Mutating an antibody Fv against a single-stranded DNA cytosine deaminase-like protein

The surface this antibody covers is made of helix and loop: a helical face near the target's N terminus, the loop that follows it, a tyrosine-bearing loop from later in the chain, and a stretch near the C terminus. The target is a single-stranded DNA cytosine deaminase-like protein from Afrotheria, and the sequence may represent just one domain. All structures here are models, and every rise or fall in binding is a computed prediction that no experiment has checked.

Target sequence: MTMVAKDTWDFLFQYENLQFADGRNMTYLCYCVEEKNGDTPMLLHIDVLQNEVAGSHVEILFLSFMRRFLASIDQSLQEARESQVTWYISWSPCADCANTVATFLRERNNVHLRLFASRLYYRDVPEYQQGLRALKEAGAQVEIMSSLEFSDCWDHFVDHQGECFEPWEEMDENVEIFSQKLQDILETR

Starting Fv: VH: QVQLVQSGSELKKPGASVKVSCKASGYTFTFVPIHWVRQAPGQGLEWMGWINTHTGEPTYADDFKGRFVFSLDTSVSTAYLQISSLKAEDTAVYYCARVKRSINELGYWGQGTLVTVSS VL: DIVMTQSPLSLPVTPGEPASISCKSSQSLFDAQYSINALAWYLQKPGQSPQLLIYWASKRLSGVPDRFSGSGSGTDFTLKISRVEAEDVGVYYCKQSYNGHAFGQGTKLEIK

Here is the predicted structure of the unmutated complex.
Amino acid sequence: MTMVAKDTWDFLFQYENLQFADGRNMTYLCYCVEEKNGDTPMLLHIDVLQNEVAGSHVEILFLSFMRRFLASIDQSLQEARESQVTWYISWSPCADCANTVATFLRERNNVHLRLFASRLYYRDVPEYQQGLRALKEAGAQVEIMSSLEFSDCWDHFVDHQGECFEPWEEMDENVEIFSQKLQDILETR
Amino acid sequence: QVQLVQSGSELKKPGASVKVSCKASGYTFTFVPIHWVRQAPGQGLEWMGWINTHTGEPTYADDFKGRFVFSLDTSVSTAYLQISSLKAEDTAVYYCARVKRSINELGYWGQGTLVTVSS
Amino acid sequence: DIVMTQSPLSLPVTPGEPASISCKSSQSLFDAQYSINALAWYLQKPGQSPQLLIYWASKRLSGVPDRFSGSGSGTDFTLKISRVEAEDVGVYYCKQSYNGHAFGQGTKLEIK
């Protein structure tokens, strides 16, 4: 696996949580995998993914990695291992990717996903809304990135050269708007 | 506090060149594209295109591919419109503009630069 | 390319009376990704730079008087001024931002 830190400009542009995010045509995924045994999580893996130009979405790239990762640790373990996966994703999944991830989670009761999205992709389109509900029904925690998550992502995935994270204009207002929208989506029957 | 301040009016002869500047302040220049809009005397607004202020890559509307060149100097937060081989029909006010990012509409405008091309 | 067509091109109005400007696009401006219509209205007062009034077809920019309202979706849009005032004189433009940008021809609003 190869860890690729985002430079400061790329992160600030790609993760800006605008309601009309012109020019953000690619999806970025910053993620970590932790061992969830006991009270003290242990970081096992950290990486940054982006969509391939003519190929797979970041969600599918992650699942490919995760399948190989789980296979590799089965040989070293004779007891149940709980994996906590945290996603900081610039766009919430499309309907197909959401359903594929949900299927993966239903097939594996030892993988726990906490998904934080900067922006909701096609947020008023019913099939995309249903994809998000399928993720929740499969046991994922589905949330909007707040200032805490943006700051955490900056600290751990960005080559910030010691600079502190500075929120962009209207960040908190947009967090509230997206969070209310997501809550409405997830609580609809 | 976002401001776009353009260079002064220009009087040119046909065949000459002109370079209009647009100095930005009050925001991080490389985060938001600069657009250019033309208005010939007594005419409507024409969108000319935009320049990505991070990469310097311009995008031109079809009617403005050729003699019109967008460029930048990011060290002074300035965008430029250069027009070569000036024609009388290039006489116009040229505006730079920037979107209001949350809504992606041109919410900030320069004061305009009149370019007059006459013999 | 998306063509924007305004009507009327000239609109003389008596102060205090309503005004209505139509804008049609050659293709739908509805953006399902963002659930908005990518249509804006601008006013250029005499001797001034254009100023944004309405975005996403119907939303007033902060500071724009409530006598201005926008409506429509898809390909047909309307700007209305409920009671025209002398300060409303100028040229009104619709503009699409769905694919690139393009302005309508403008509607010159004048006081009779």

Numbering runs sequentially along each chain, and antibody residues carry the prefix VH or VL. At the start, VH CDR-H1 and CDR-H2 meet the helix bearing target Trp9 and Leu12. CDR-H3 lies along the target loop from Glu16 to Asp22, while VL CDR-L1 touches that same loop along with target Trp91, Tyr121, Tyr122 and Asp124. Each trial mutates the best design so far, called the reference, and is judged against it.

Trial 1 changes VH phenylalanine 31 to methionine, in CDR-H1, and computed binding goes up. The phenylalanine rests against target Trp9 and Leu12, and the methionine keeps both while also reaching Phe13. A flexible, unbranched hydrophobic chain probably follows this helical face better than a rigid ring. Elsewhere, VL Ala32 loosens from target Tyr122, and VH Arg101 comes near the like-charged target Arg24, but the net prediction is favorable. The VH Met31 design becomes the reference.

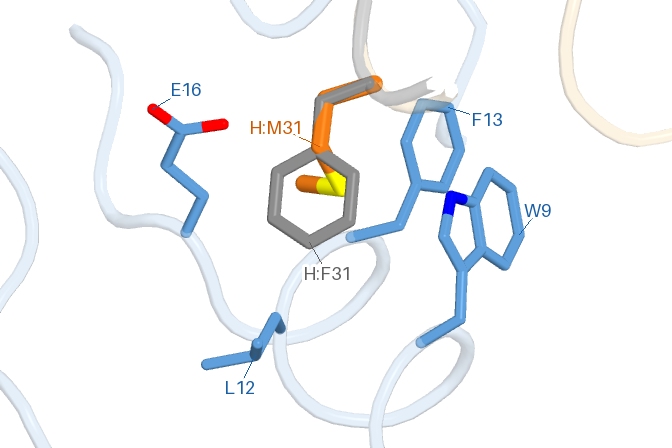
VH phenylalanine 31 to methionine beside target Trp9, Leu12, Phe13 and Glu16, with the old side chain gray, the new one orange and target residues blue. Throughout, dashed lines are the polar contacts of just the one model drawn; the discussion ignores those that don't recur across predictions.

Trial 2 takes VH arginine 101 to tyrosine, in CDR-H3, and is predicted to be strongly deleterious. The arginine forms a salt bridge with target Glu16, despite having Arg24 nearby. The tyrosine variant cannot be placed on the target reliably, so its contacts are unknown. A neutral ring cannot replace the ion pair, which plausibly matters more than relief from the neighboring positive charge. VH Arg101 stays.

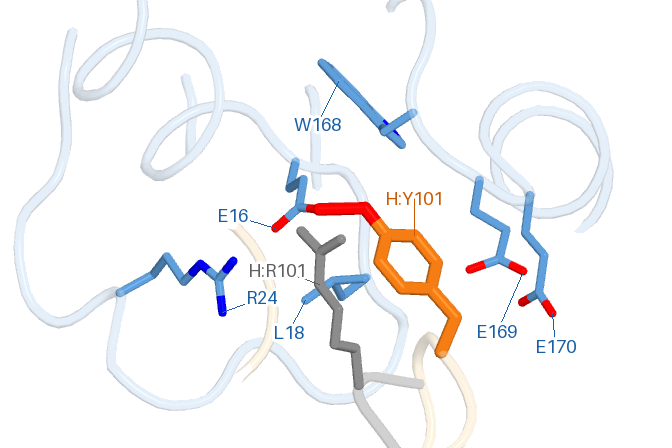
VH arginine 101 to tyrosine, with target Glu16, Leu18, Arg24, Trp168 and Glu170.

Trial 3, VL glutamine 33 to leucine in CDR-L1, is predicted to be neutral. The glutamine lies against target Tyr121 and Tyr122, and the leucine adds Trp91 to these. Next to it, VL Ala32 regains target Tyr122 and VL Tyr34 settles against target Ala21. Leucine suits aromatic surroundings, yet the extra contacts bring no clear gain, and the reference keeps its glutamine.

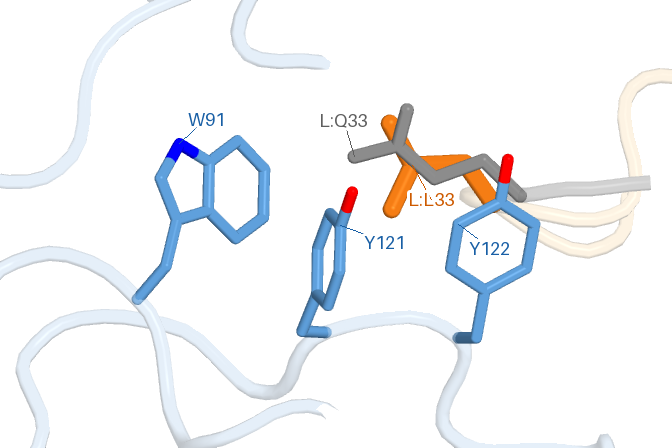
VL glutamine 33 to leucine, with target Trp91, Tyr121 and Tyr122.

Trial 4 mutates VL aspartate 31 to tyrosine, also in CDR-L1, and computed binding hardly moves. The aspartate only grazes target Phe20, whereas the tyrosine makes proper contact with it. Pairing aromatic rings can be favorable, but this position may be too peripheral for that to count. The mutation is not kept.

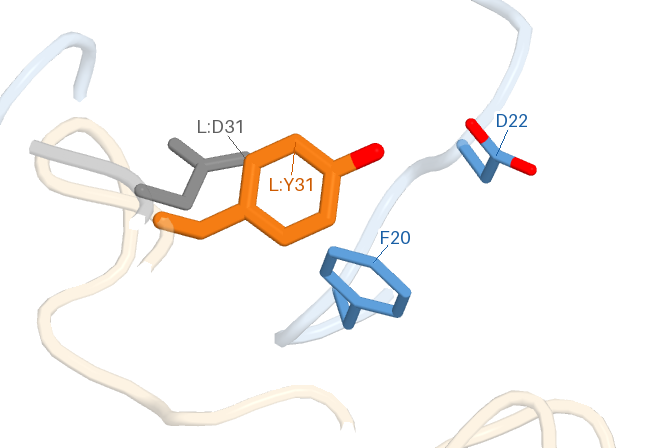
VL aspartate 31 to tyrosine, with target Phe20 and Asp22.

Trial 5 changes VL tyrosine 34 to arginine, and the Fv is predicted to bind far worse. This CDR-L1 tyrosine nestles against target Gln19, Phe20 and Trp91 and hydrogen bonds to the backbone of Ala21. With arginine, the model yields no trustworthy arrangement of the complex. The site seems to need a flat ring with a polar tip, which a flexible, charged side chain imitates poorly. The tyrosine is retained.

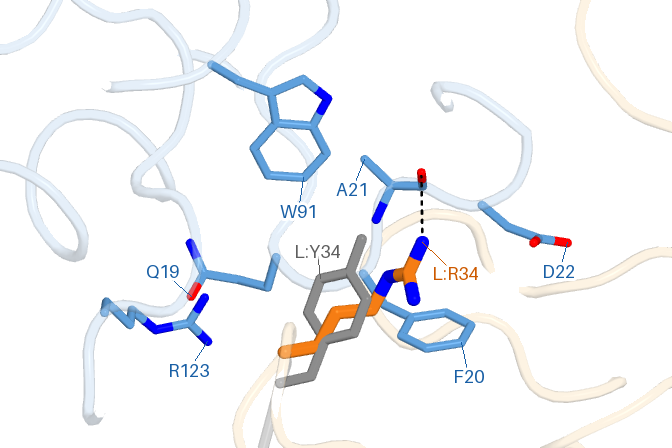
VL tyrosine 34 to arginine, with target Gln19, Phe20, Ala21, Trp91 and Arg123.

In trial 6, VH methionine 31 to aspartate is predicted to destabilize the complex. The methionine spans target Trp9, Leu12 and Phe13, while the aspartate holds no lasting contact with the target. A short, charged side chain likely prefers water to this hydrophobic face. VL Tyr34 picks up contact with target Ala21, which does not make up the loss, and methionine remains.

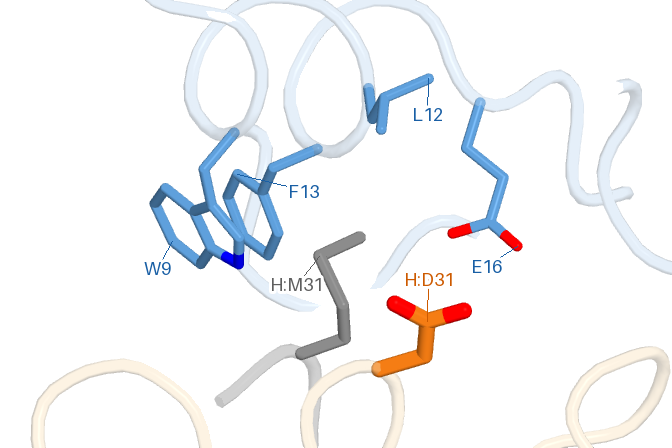
VH methionine 31 to aspartate, with target Trp9, Leu12, Phe13 and Glu16.

Trial 7 lengthens VL aspartate 31 to glutamate, with a predicted effect close to neutral. The added methylene turns a glancing touch on target Phe20 into real packing and preserves the charge. As with tyrosine here, closer contact with Phe20 earns nothing evident, which suggests a tolerant position. The reference is unchanged.

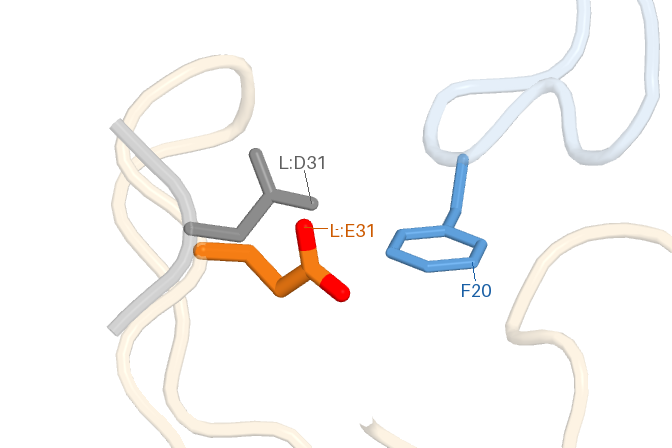
VL aspartate 31 to glutamate, with target Phe20.

Trial 8 changes VH serine 102 to valine, in CDR-H3, and computed binding goes down sharply. The serine brushes target Leu18, Phe20 and Glu170, and the valine brushes only Phe20 and Glu170. Such faint contacts do not explain so large a drop. Possibly a branched, nonpolar side chain strains the loop or crowds the Glu170 carboxylate without offering it a hydrogen bond. The valine is discarded.

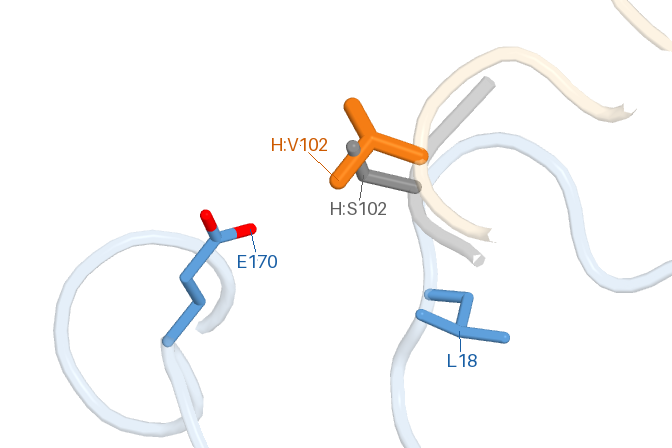
VH serine 102 to valine, with target Leu18 and Glu170.

Trial 9, VL alanine 32 to glutamate in CDR-L1, is predicted to be beneficial. The alanine is at the limit of contact with target Tyr122 and Val125, and the glutamate lies firmly against Val125. No salt bridge appears, so the gain may come from the longer side chain's methylenes covering the valine while its carboxylate stays in solvent. VL Glu32 joins VH Met31 in the new reference.

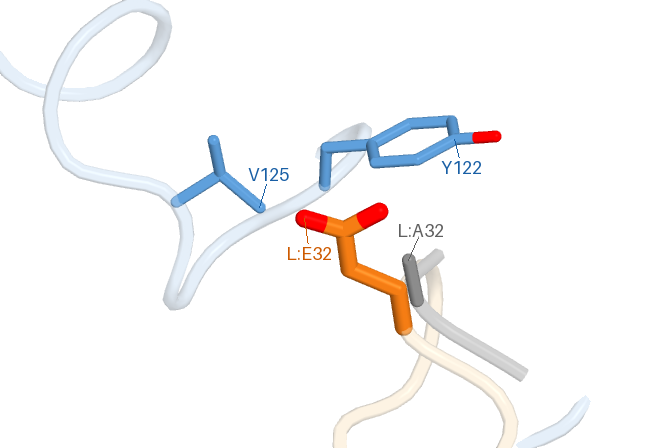
VL alanine 32 to glutamate, with target Tyr122 and Val125.

Trial 10 takes VH methionine 31 to isoleucine and is predicted to destabilize the complex severely. The isoleucine only skims target Trp9 and Leu12 and loses Phe13, although VL Tyr34 again gains contact with target Ala21. Hydrophobicity alone appears insufficient at VH position 31. Phenylalanine and methionine both reach the helix, whereas the shorter aspartate and the beta-branched isoleucine seem to fall short. Methionine is kept.

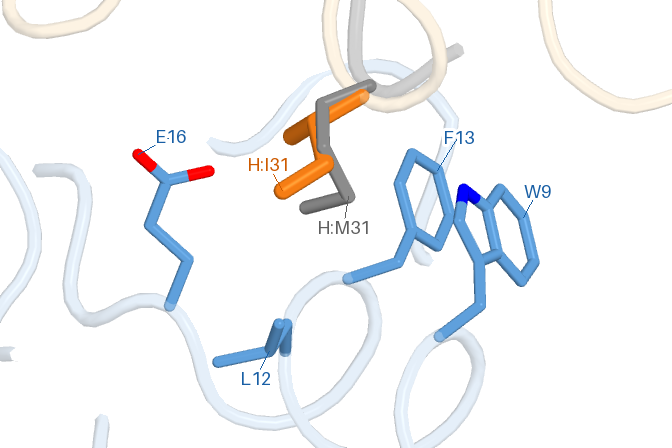
VH methionine 31 to isoleucine, with target Trp9, Leu12, Phe13 and Glu16.

Trial 11 mutates VH histidine 54 to asparagine, in CDR-H2, giving an Fv predicted to bind worse. Both side chains sit against target Trp9, so the contacts alone do not account for the difference. The imidazole ring may simply offer the indole a broader surface than a small amide can. The histidine stays in the reference.

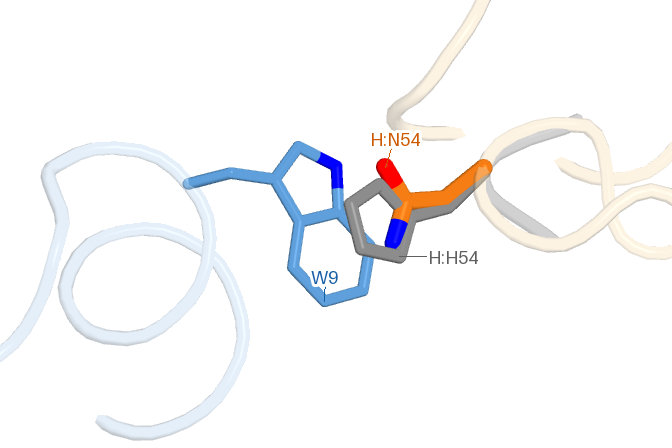
VH histidine 54 to asparagine, with target Trp9.

In trial 12, VL isoleucine 36 to lysine is predicted to be deleterious. This CDR-L1 isoleucine presses on target Phe20, and the lysine finds no stable partner on the target. Its charged tip probably draws it toward solvent, leaving that part of the phenyl ring uncovered. The mutation is dropped.

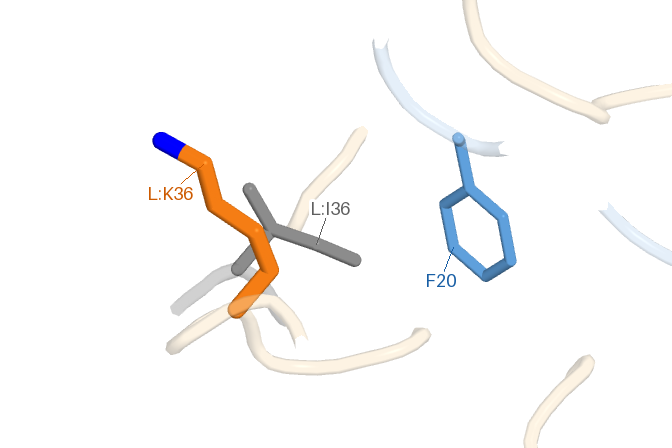
VL isoleucine 36 to lysine, with target Phe20.

Trial 13 changes VH serine 102 to asparagine, and computed binding goes up. In the current reference the serine hydrogen bonds to target Glu170. The asparagine keeps that bond, adds hydrogen bonds to target Asn174 and the backbone of Gln19, and lies against Gln19 and Glu170. Its own backbone also hydrogen bonds to that of target Phe20. An amide can both donate and accept, which apparently lets it bridge the target's N-terminal loop and C-terminal region. Together with the valine result, this points to a site that favors hydrogen bonding. VH Asn102 enters the reference.

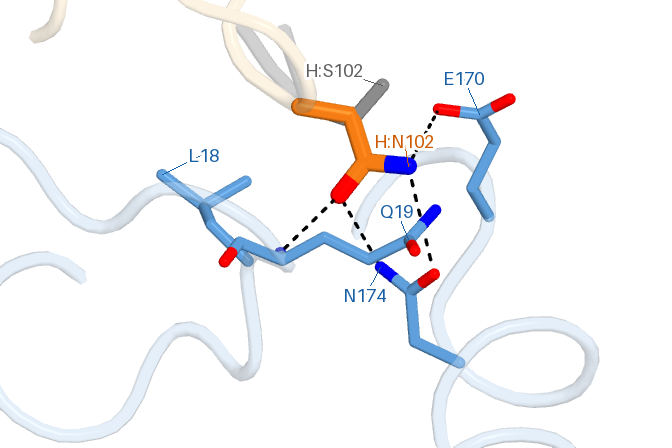
VH serine 102 to asparagine, with target Leu18, Gln19, Glu170 and Asn174.

Trial 14, VH asparagine 104 to phenylalanine in CDR-H3, leaves computed binding about level. Either side chain rests on target Phe20 and Asp22. The ring may suit Phe20 better and the charged Asp22 less well, with the effects cancelling. The asparagine is left in place.

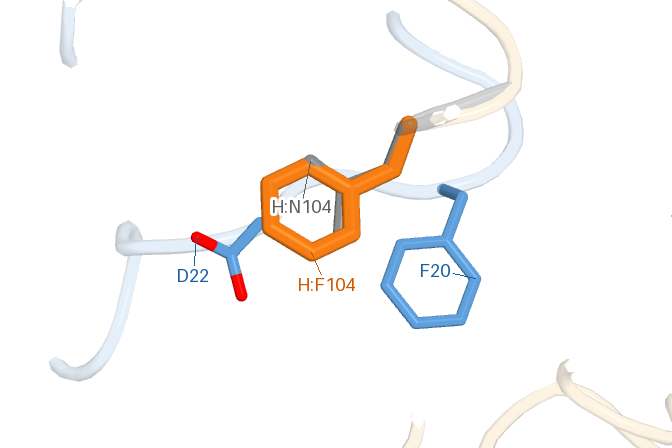
VH asparagine 104 to phenylalanine, with target Phe20 and Asp22.

The best design overall is the reference from trial 13, carrying VH phenylalanine 31 to methionine, VL alanine 32 to glutamate and VH serine 102 to asparagine. It is predicted to bind far better than the starting Fv, and its interface is modelled with confidence. In this model VL Glu32 touches target Tyr122 as well as Val125, and VL Trp56 in CDR-L2 lies against target Gln19.

Final Fv: VH: QVQLVQSGSELKKPGASVKVSCKASGYTFTMVPIHWVRQAPGQGLEWMGWINTHTGEPTYADDFKGRFVFSLDTSVSTAYLQISSLKAEDTAVYYCARVKRNINELGYWGQGTLVTVSS VL: DIVMTQSPLSLPVTPGEPASISCKSSQSLFDEQYSINALAWYLQKPGQSPQLLIYWASKRLSGVPDRFSGSGSGTDFTLKISRVEAEDVGVYYCKQSYNGHAFGQGTKLEIK

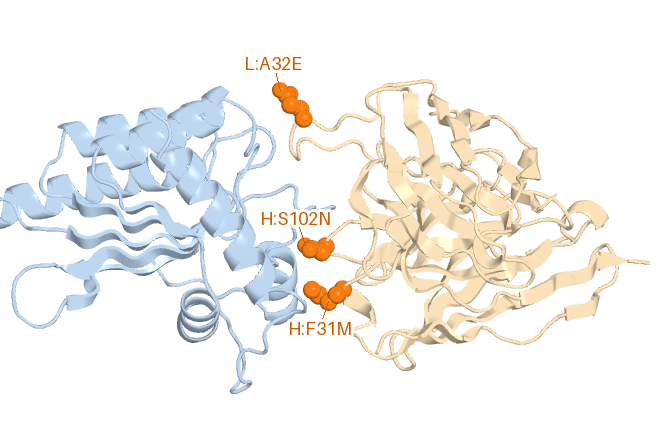
The whole final complex, with the target pale blue, the Fv pale orange and the side chains that differ from the start as orange spheres.

For this target, the predictions favor a long, flexible hydrophobic side chain at VH 31 to cover target Trp9, Leu12 and Phe13, with histidine at VH 54 beside Trp9. In CDR-H3 they favor arginine at VH 101 for target Glu16, and an amide at VH 102 to link the Gln19 backbone with Glu170 and Asn174. In CDR-L1 they favor tyrosine at VL 34 among target Gln19, Phe20, Ala21 and Trp91, a hydrophobic residue at VL 36 on Phe20, and glutamate at VL 32 reaching Val125. VL 31, VL 33 and VH 104 tolerate the substitutions tried, without predicted gain. The models argue against short or beta-branched residues at VH 31, valine at VH 102, a smaller amide at VH 54, losing the Glu16 salt bridge, and positive charge in place of VL Tyr34 or VL Ile36.